# Mutations in a minibinder against a DUF4406 domain-containing protein

The target was a DUF4406 domain-containing protein from Flavobacteriaceae.

Target sequence: MKQKIYIAGKVTGLPPEEVAAKFATTCARVAMEGLEPISPIEVVNNPEAEWNSAMKQCLNALMKCDAVLAMPCYEQSRGAKVELWLSFNLSIPVFFELEELKQWNNSRQPTQ

Starting binder sequence: SLQARAFERFYKVLAAEAFEVLAEIAELVENGEKDFSEEDLEAYEEYKAESEEIAADGEEVDFEDKEEGMAIMNRAFPVLMPIYDLLN

Backbone model:
Amino acid sequence: MKQKIYIAGKVTGLPPEEVAAKFATTCARVAMEGLEPISPIEVVNNPEAEWNSAMKQCLNALMKCDAVLAMPCYEQSRGAKVELWLSFNLSIPVFFELEELKQWNNSRQPTQ
Amino acid sequence: SLQARAFERFYKVLAAEAFEVLAEIAELVENGEKDFSEEDLEAYEEYKAESEEIAADGEEVDFEDKEEGMAIMNRAFPVLMPIYDLLN
């Protein structure tokens, strides 16, 4: 089965078009590696969602993922920091670079 | 290990943010732009002292040791909330 990769980053406080493009680009790059990207934008599917409700949906999705890829903008997002804190506490691997994620994915696959 | 380095990187972000927000509070006090109660100023000094202790202890943490990394990170993360409250 494909590994599910939660994409952590800043959603609130940015222009919706910029947010959508940033997440779509990262999701496409993750998908190219044969991994299933899980985007908080698609999980919530409501740009007007109240913060607590959106966080609950995202945390539920995160708990079903195999790893996290944090985009640099996570540093300006309290929600993303909560997600990373939980990931570390649950021993869900966290990566800050796509190349690190790729190396992790390769190391876990059997040699042919 | 990659995960130990990731853990240390995240901890450092949390620790640095505490000092950045504390510095914002200190500037507001110095400039007189916000009226802080005596209780708020005492809390500020306590949070500053705790943040300094966390940073000092964190320099000695072996992040390859999960228990040490978790201990320092779980001190750093919860202290941010009361610091943010003082700013607002």

All structures and outcomes here were computed predictions, and none was confirmed by experiment.

## Step 1: F to W at position 10

In the variant with F to W at position 10, the predicted bond with the target was far weaker than in the starting design, which remained the running best. F10, on the binder's first helix, had nestled among target Y74, K81, L84, W85 and F88. With tryptophan there, the binder could not be placed reliably, so the new contacts were unknown. The larger double ring probably did not fit the pocket.

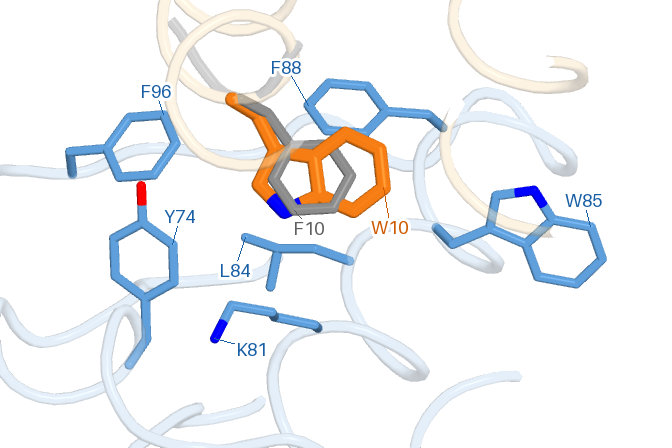
F to W at binder position 10, with the old side chain in gray, the new one in orange and target residues, including Y74, W85 and F88, in blue. Each close-up shows one of several predicted models, with close polar atoms joined by dashes; the description keeps to bonds found in a majority of the models.

## Step 2: F to D at position 10 and N to Q at position 74

The binder bearing F to D at position 10 and N to Q at position 74 was predicted to stick far worse than the running best. Binder N74, on the third helix, had hydrogen bonded to target W85 and N89, but the variant gave no dependable complex. Burying a charge in the largely nonpolar pocket around binder F10 was probably costly, and the longer glutamine may have misaligned the hydrogen bonds. Neither effect was isolated, and both mutations were dropped.

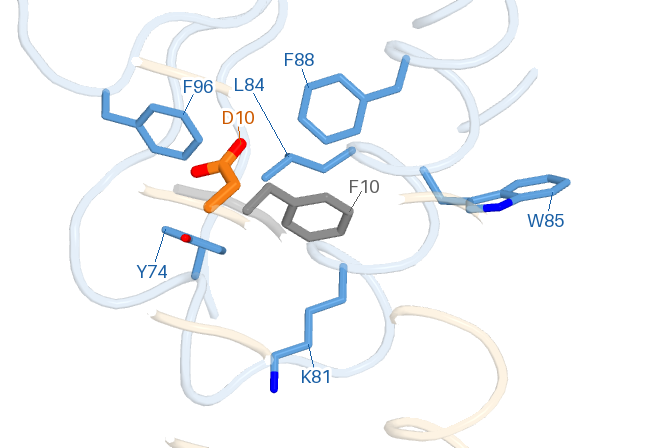
F to D at binder position 10, among target Y74, K81, L84, W85 and F88.

## Step 3: E to W at position 17

Predicted affinity after E to W at position 17 stood below that of the running best, so glutamate stayed. E17, on the binder's first helix, had formed a salt bridge with target K81, whereas tryptophan simply lay against that lysine. Nonpolar contact apparently did not make up for the lost charge pairing.

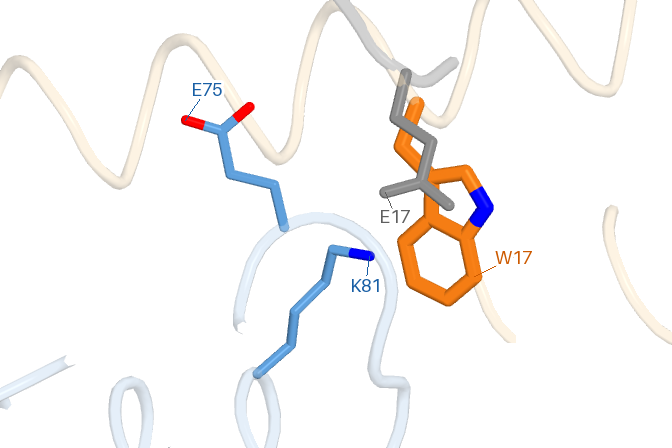
E to W at binder position 17, beside target E75 and K81.

## Step 4: A to L at position 6 and F to W at position 77

With A to L at position 6 and F to W at position 77 in place, modelled binding was weaker than for the running best, and neither was kept. Binder A6, on the first helix, had sat against target F88 and F96, and binder F77, on the third, against target K81, V82 and W85. The variant's placement was too uncertain to interpret. Both mutations added bulk, so crowding at either site was plausible.

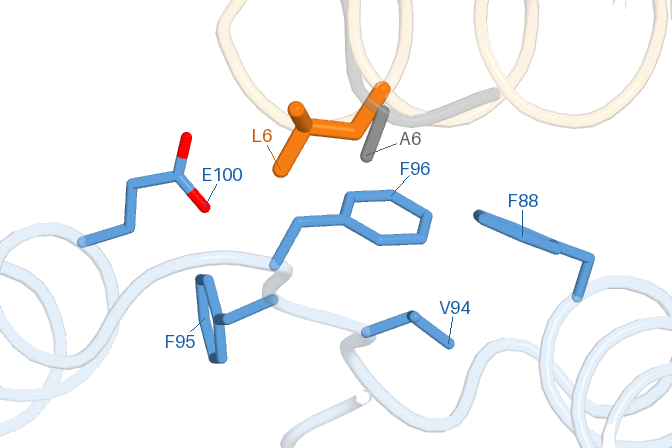
A to L at binder position 6, near target F88, V94, F95 and F96.

## Step 5: L to F at position 2 and V to L at position 79

In the variant with L to F at position 2 and V to L at position 79, the computed bond with the target was stronger than in the running best, and both were carried forward. L2, at the start of the binder's first helix, had touched target F95 and E100. Phenylalanine kept those contacts and also reached Q103. Binder position 79, on the third helix, made no lasting target contact with either side chain. A broad aromatic face beside target F95 was therefore the likelier explanation, although neither mutation was tried alone.

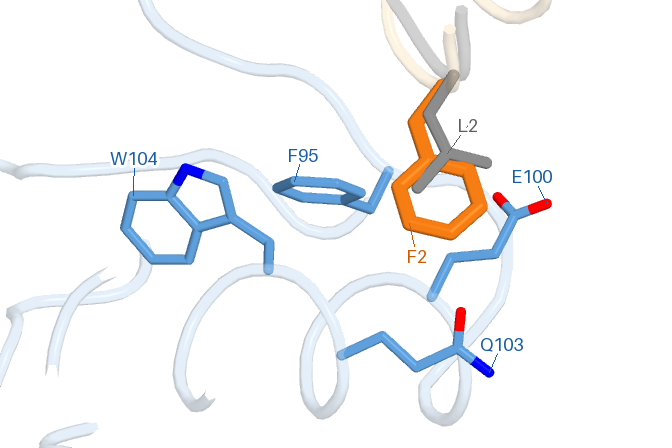
L to F at binder position 2, with target F95, E100, Q103 and W104.

## Step 6: R to M at position 9

The binder bearing R to M at position 9 was expected to stick about as well as the running best, and arginine was retained. Both side chains leaned on target F96 from the binder's first helix. Methionine resembles the flexible, nonpolar stem of arginine, which may have been all that this contact required.

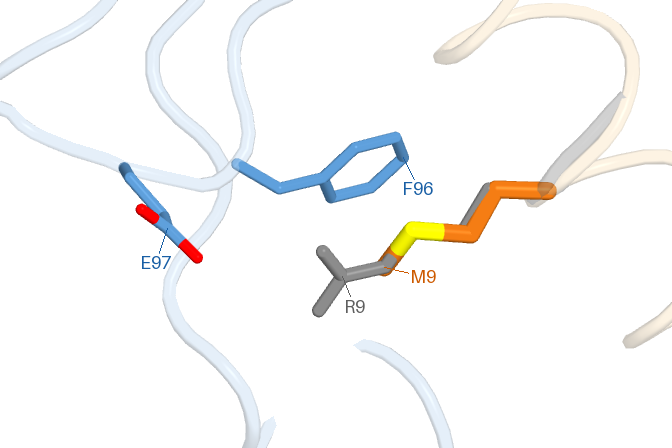
R to M at binder position 9, beside target F96 and E97.

## Step 7: Q to E at position 3 and N to D at position 74

Computed affinity after Q to E at position 3 and N to D at position 74 stood far below that of the running best, and both were discarded. Q3, on the binder's first helix, had rested on P93 in a target loop and hydrogen bonded to the backbone of target V94. Glutamate held no consistent contact there, and binder D74 only grazed target W85 and N89, the former hydrogen bond partners of N74. Each mutation preserved shape but removed a hydrogen bond donor and added a charge that is costly to strip of water. Either or both could have caused the loss.

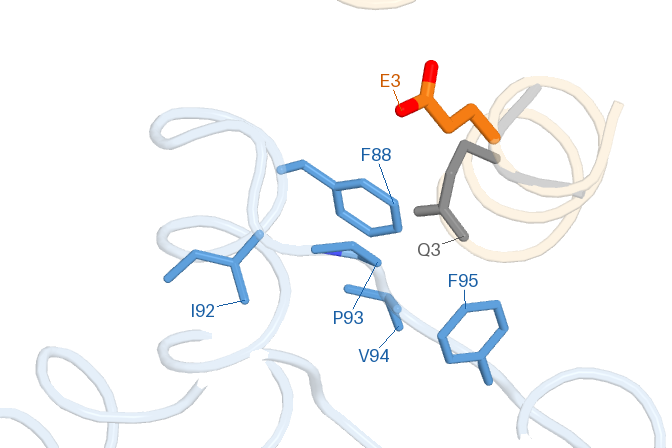
Q to E at binder position 3, near target I92, P93, V94 and F95.

## Step 8: F to S at position 77

With F to S at position 77 in place, predicted binding was weaker than for the running best, so phenylalanine stayed. Binder F77 had covered K81, V82 and W85 along a target helix, while serine reached only W85. The small polar side chain presumably left exposed a surface that the ring had buried.

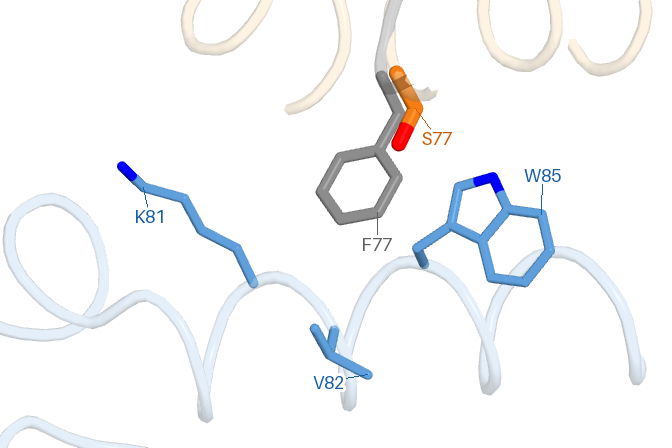
F to S at binder position 77, with target K81, V82 and W85.

## Step 9: R to F at position 9

In the variant with R to F at position 9, the modelled bond with the target was weaker than in the running best, and the mutation was dropped. Phenylalanine kept the contact with target F96 and added one with target Y74, so the contacts did not explain the loss. Since methionine had been tolerated, a rigid ring seemed a likelier problem than the missing charge.

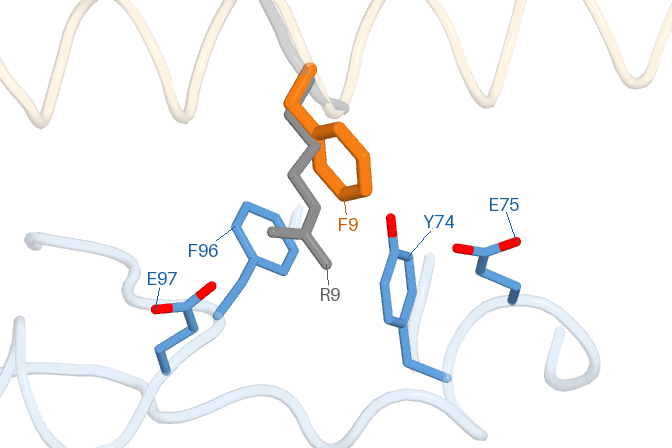
R to F at binder position 9, among target Y74, E75, F96 and E97.

## Step 10: N to D at position 88

The binder bearing N to D at position 88 was predicted to stick better than the running best, and took its place. N88, in the loop at the binder's C terminus, had no regular partner on the target. Aspartate formed a salt bridge with target R78, and binder Y84 regained a contact with that arginine seen in the starting design. The charge pair may have anchored this end of the binder.

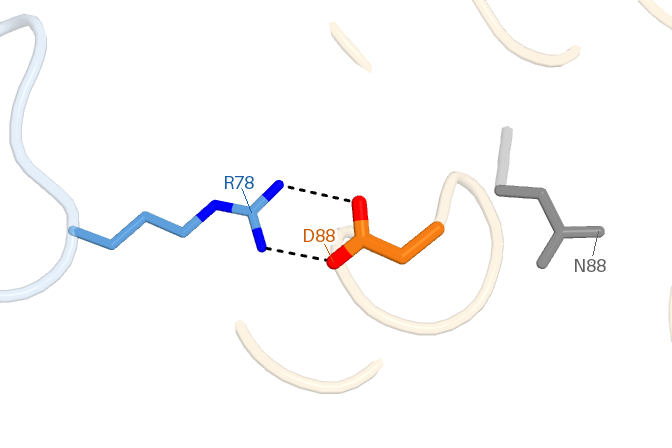
N to D at binder position 88, beside target R78.

## Step 11: F to I at position 7

Modelled affinity after F to I at position 7 stood above that of the running best, and the mutation was carried forward. Both side chains met target F88 from the binder's first helix. Elsewhere, binder K66 lost a hydrogen bond to target S91, and binder M73 lost contact with target W85. These changes did not account for the gain, though a smaller aliphatic side chain may have fitted more comfortably against the target's ring.

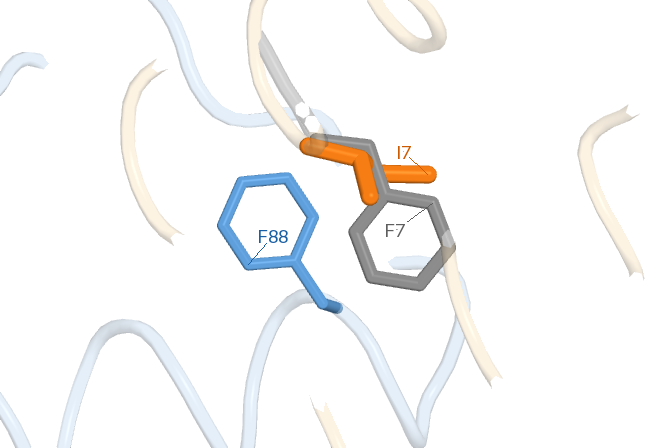
F to I at binder position 7, beside target F88.

## Step 12: F to R at position 2 and E to R at position 17

With F to R at position 2 and E to R at position 17 in place, computed binding was weaker than for the running best, and neither was kept. Binder R2 still touched target F95 but gave up E100 and Q103. Binder E17 had by then only brushed target E75 and K81, and arginine put a positive charge near that lysine. Lost packing, repulsion or both probably outweighed the new contacts, which joined binder L80 to target K81 and binder M81 and D85 to target R78, the last through a salt bridge.

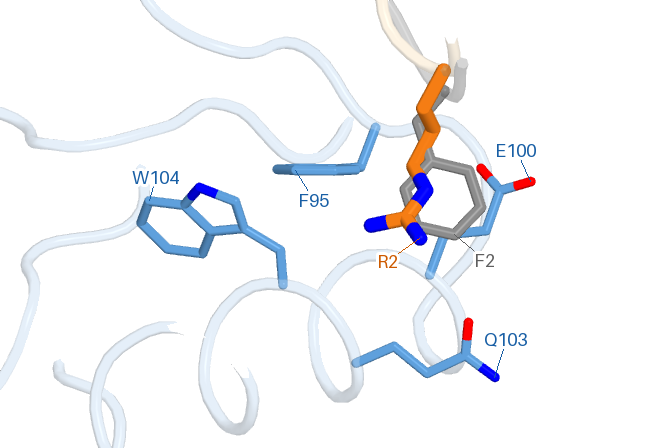
F to R at binder position 2, with target F95, E100, Q103 and W104.

## Step 13: Q to R at position 3 and I to V at position 7

In the variant with Q to R at position 3 and I to V at position 7, the predicted bond with the target was about as strong as in the running best, which stayed unchanged. Binder V7 still met target F88, but R3 let go of target P93 and V94, and binder F2 slipped off target Q103. Unless valine compensated, the contacts of binder Q3 were dispensable. That pointed tentatively to position 74 for the large loss in step 7, although an acid at position 3 might have carried its own cost.

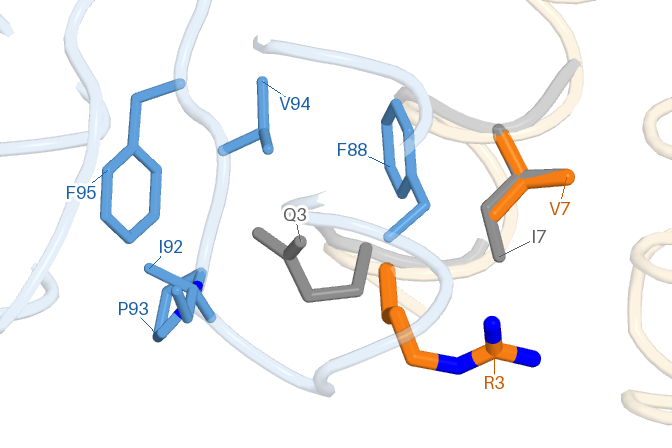
Q to R at binder position 3 and I to V at position 7, near target F88, P93 and V94.

## Step 14: F to M at position 10

The binder bearing F to M at position 10 was expected to stick far worse than the running best, and was set aside. Methionine kept contact with target K81, L84, W85 and F88 but missed Y74, and a restored salt bridge between binder E17 and target K81 did not rescue it. Together with the tryptophan result, this suggested that the pocket needed the size and flat shape of a phenyl ring as well as nonpolar character.

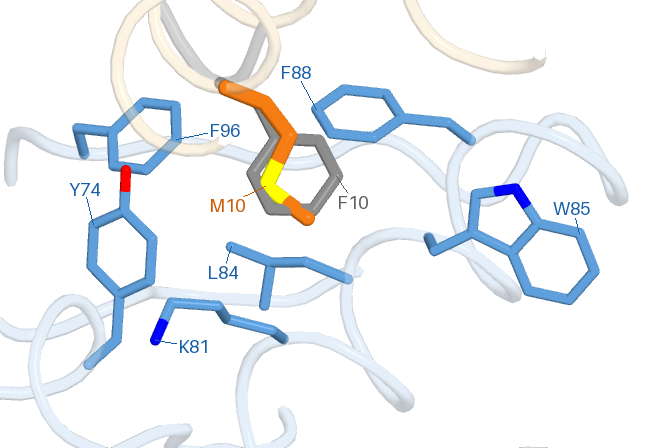
F to M at binder position 10, among target Y74, K81, L84, W85 and F88.

## Step 15: I to L at position 7

Predicted affinity after I to L at position 7 stood roughly level with that of the running best, so isoleucine stayed. Leucine preserved the contact with target F88, while binder M73 shifted from target F88 to W85 and binder E17 settled against target K81. The site seemed indifferent to where the aliphatic side chain branched.

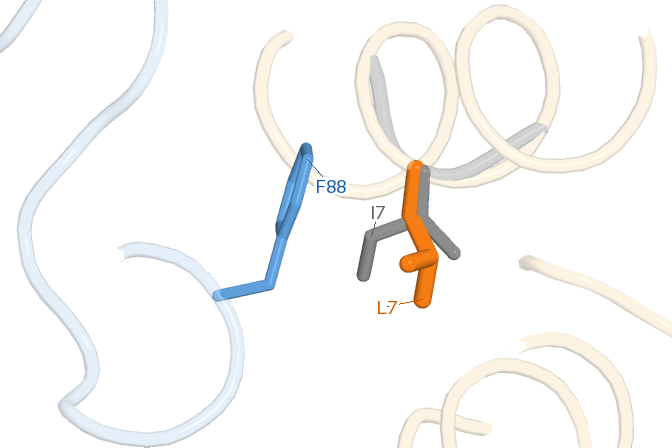
I to L at binder position 7, beside target F88.

## Step 16: I to V at position 7 and E to V at position 17

With I to V at position 7 and E to V at position 17 in place, modelled binding was weaker than for the running best, and both were dropped. Binder V7 kept its contact with target F88, and V17 pressed on target K81, which glutamate had only skimmed. Binder M73, L80 and M81 also gained contacts with target W85, K81 and R78 respectively, so packing did not explain the loss. Because V7 had been tolerated in step 13, removing the negative charge near target K81 was the likelier cause, though it was not isolated here.

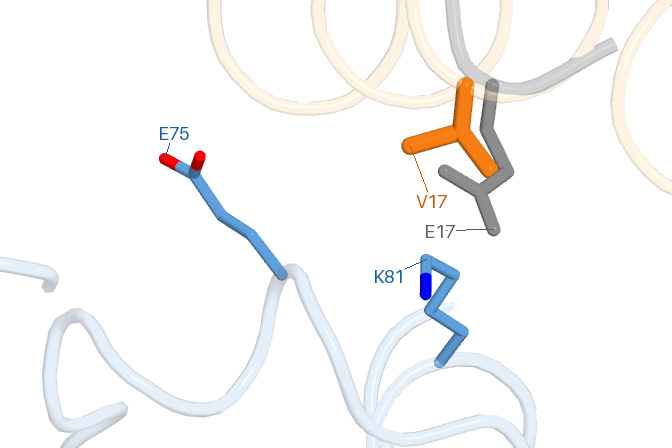
E to V at binder position 17, beside target E75 and K81.

## The final design and what the target wanted

The best design overall came from step 11 and was predicted to bind far better than the start, with a confidently modelled interface. It carried L to F at position 2, F to I at position 7, V to L at position 79 and N to D at position 88.

Final binder sequence: SFQARAIERFYKVLAAEAFEVLAEIAELVENGEKDFSEEDLEAYEEYKAESEEIAADGEEVDFEDKEEGMAIMNRAFPLLMPIYDLLD

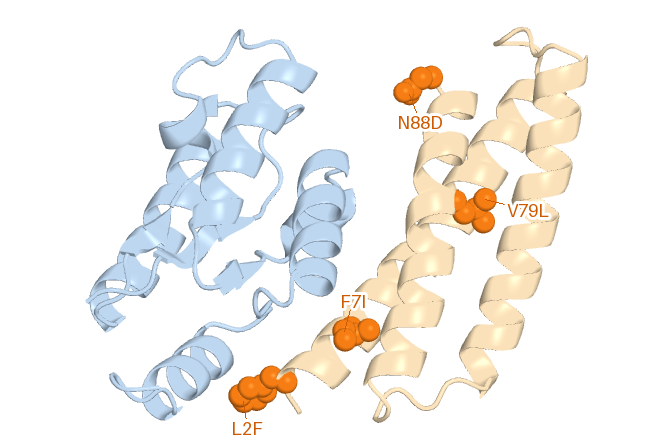
The whole final complex, with the target in pale blue, the binder in pale orange and the side chains that differ from the start as orange spheres.

The predictions favored a binder that gripped the target helix bearing K81, W85 and F88 with closely fitted nonpolar side chains. Phenylalanine at binder position 10 was the clearest requirement, supported by another at position 77. Beside target F88, isoleucine or leucine suited position 7, and alanine remained the safer choice at position 6. Binder V13, M70 and M73 added packing but were never varied.

Around this core, the predictions favored phenylalanine at binder position 2 against target F95, a flexible arginine or methionine at position 9, and asparagine at position 74 for hydrogen bonds to target W85 and N89. The evidence at positions 2, 6 and 74 came only from paired mutations. Acidic side chains were preferred at positions 17 and 88, facing target K81 and R78. The changes to avoid, by these predictions, were replacing binder F10, shrinking F77, enlarging positions 6 and 77 together, putting a phenyl ring at position 9, making both positions 3 and 74 acidic, and giving up the negative charge at position 17.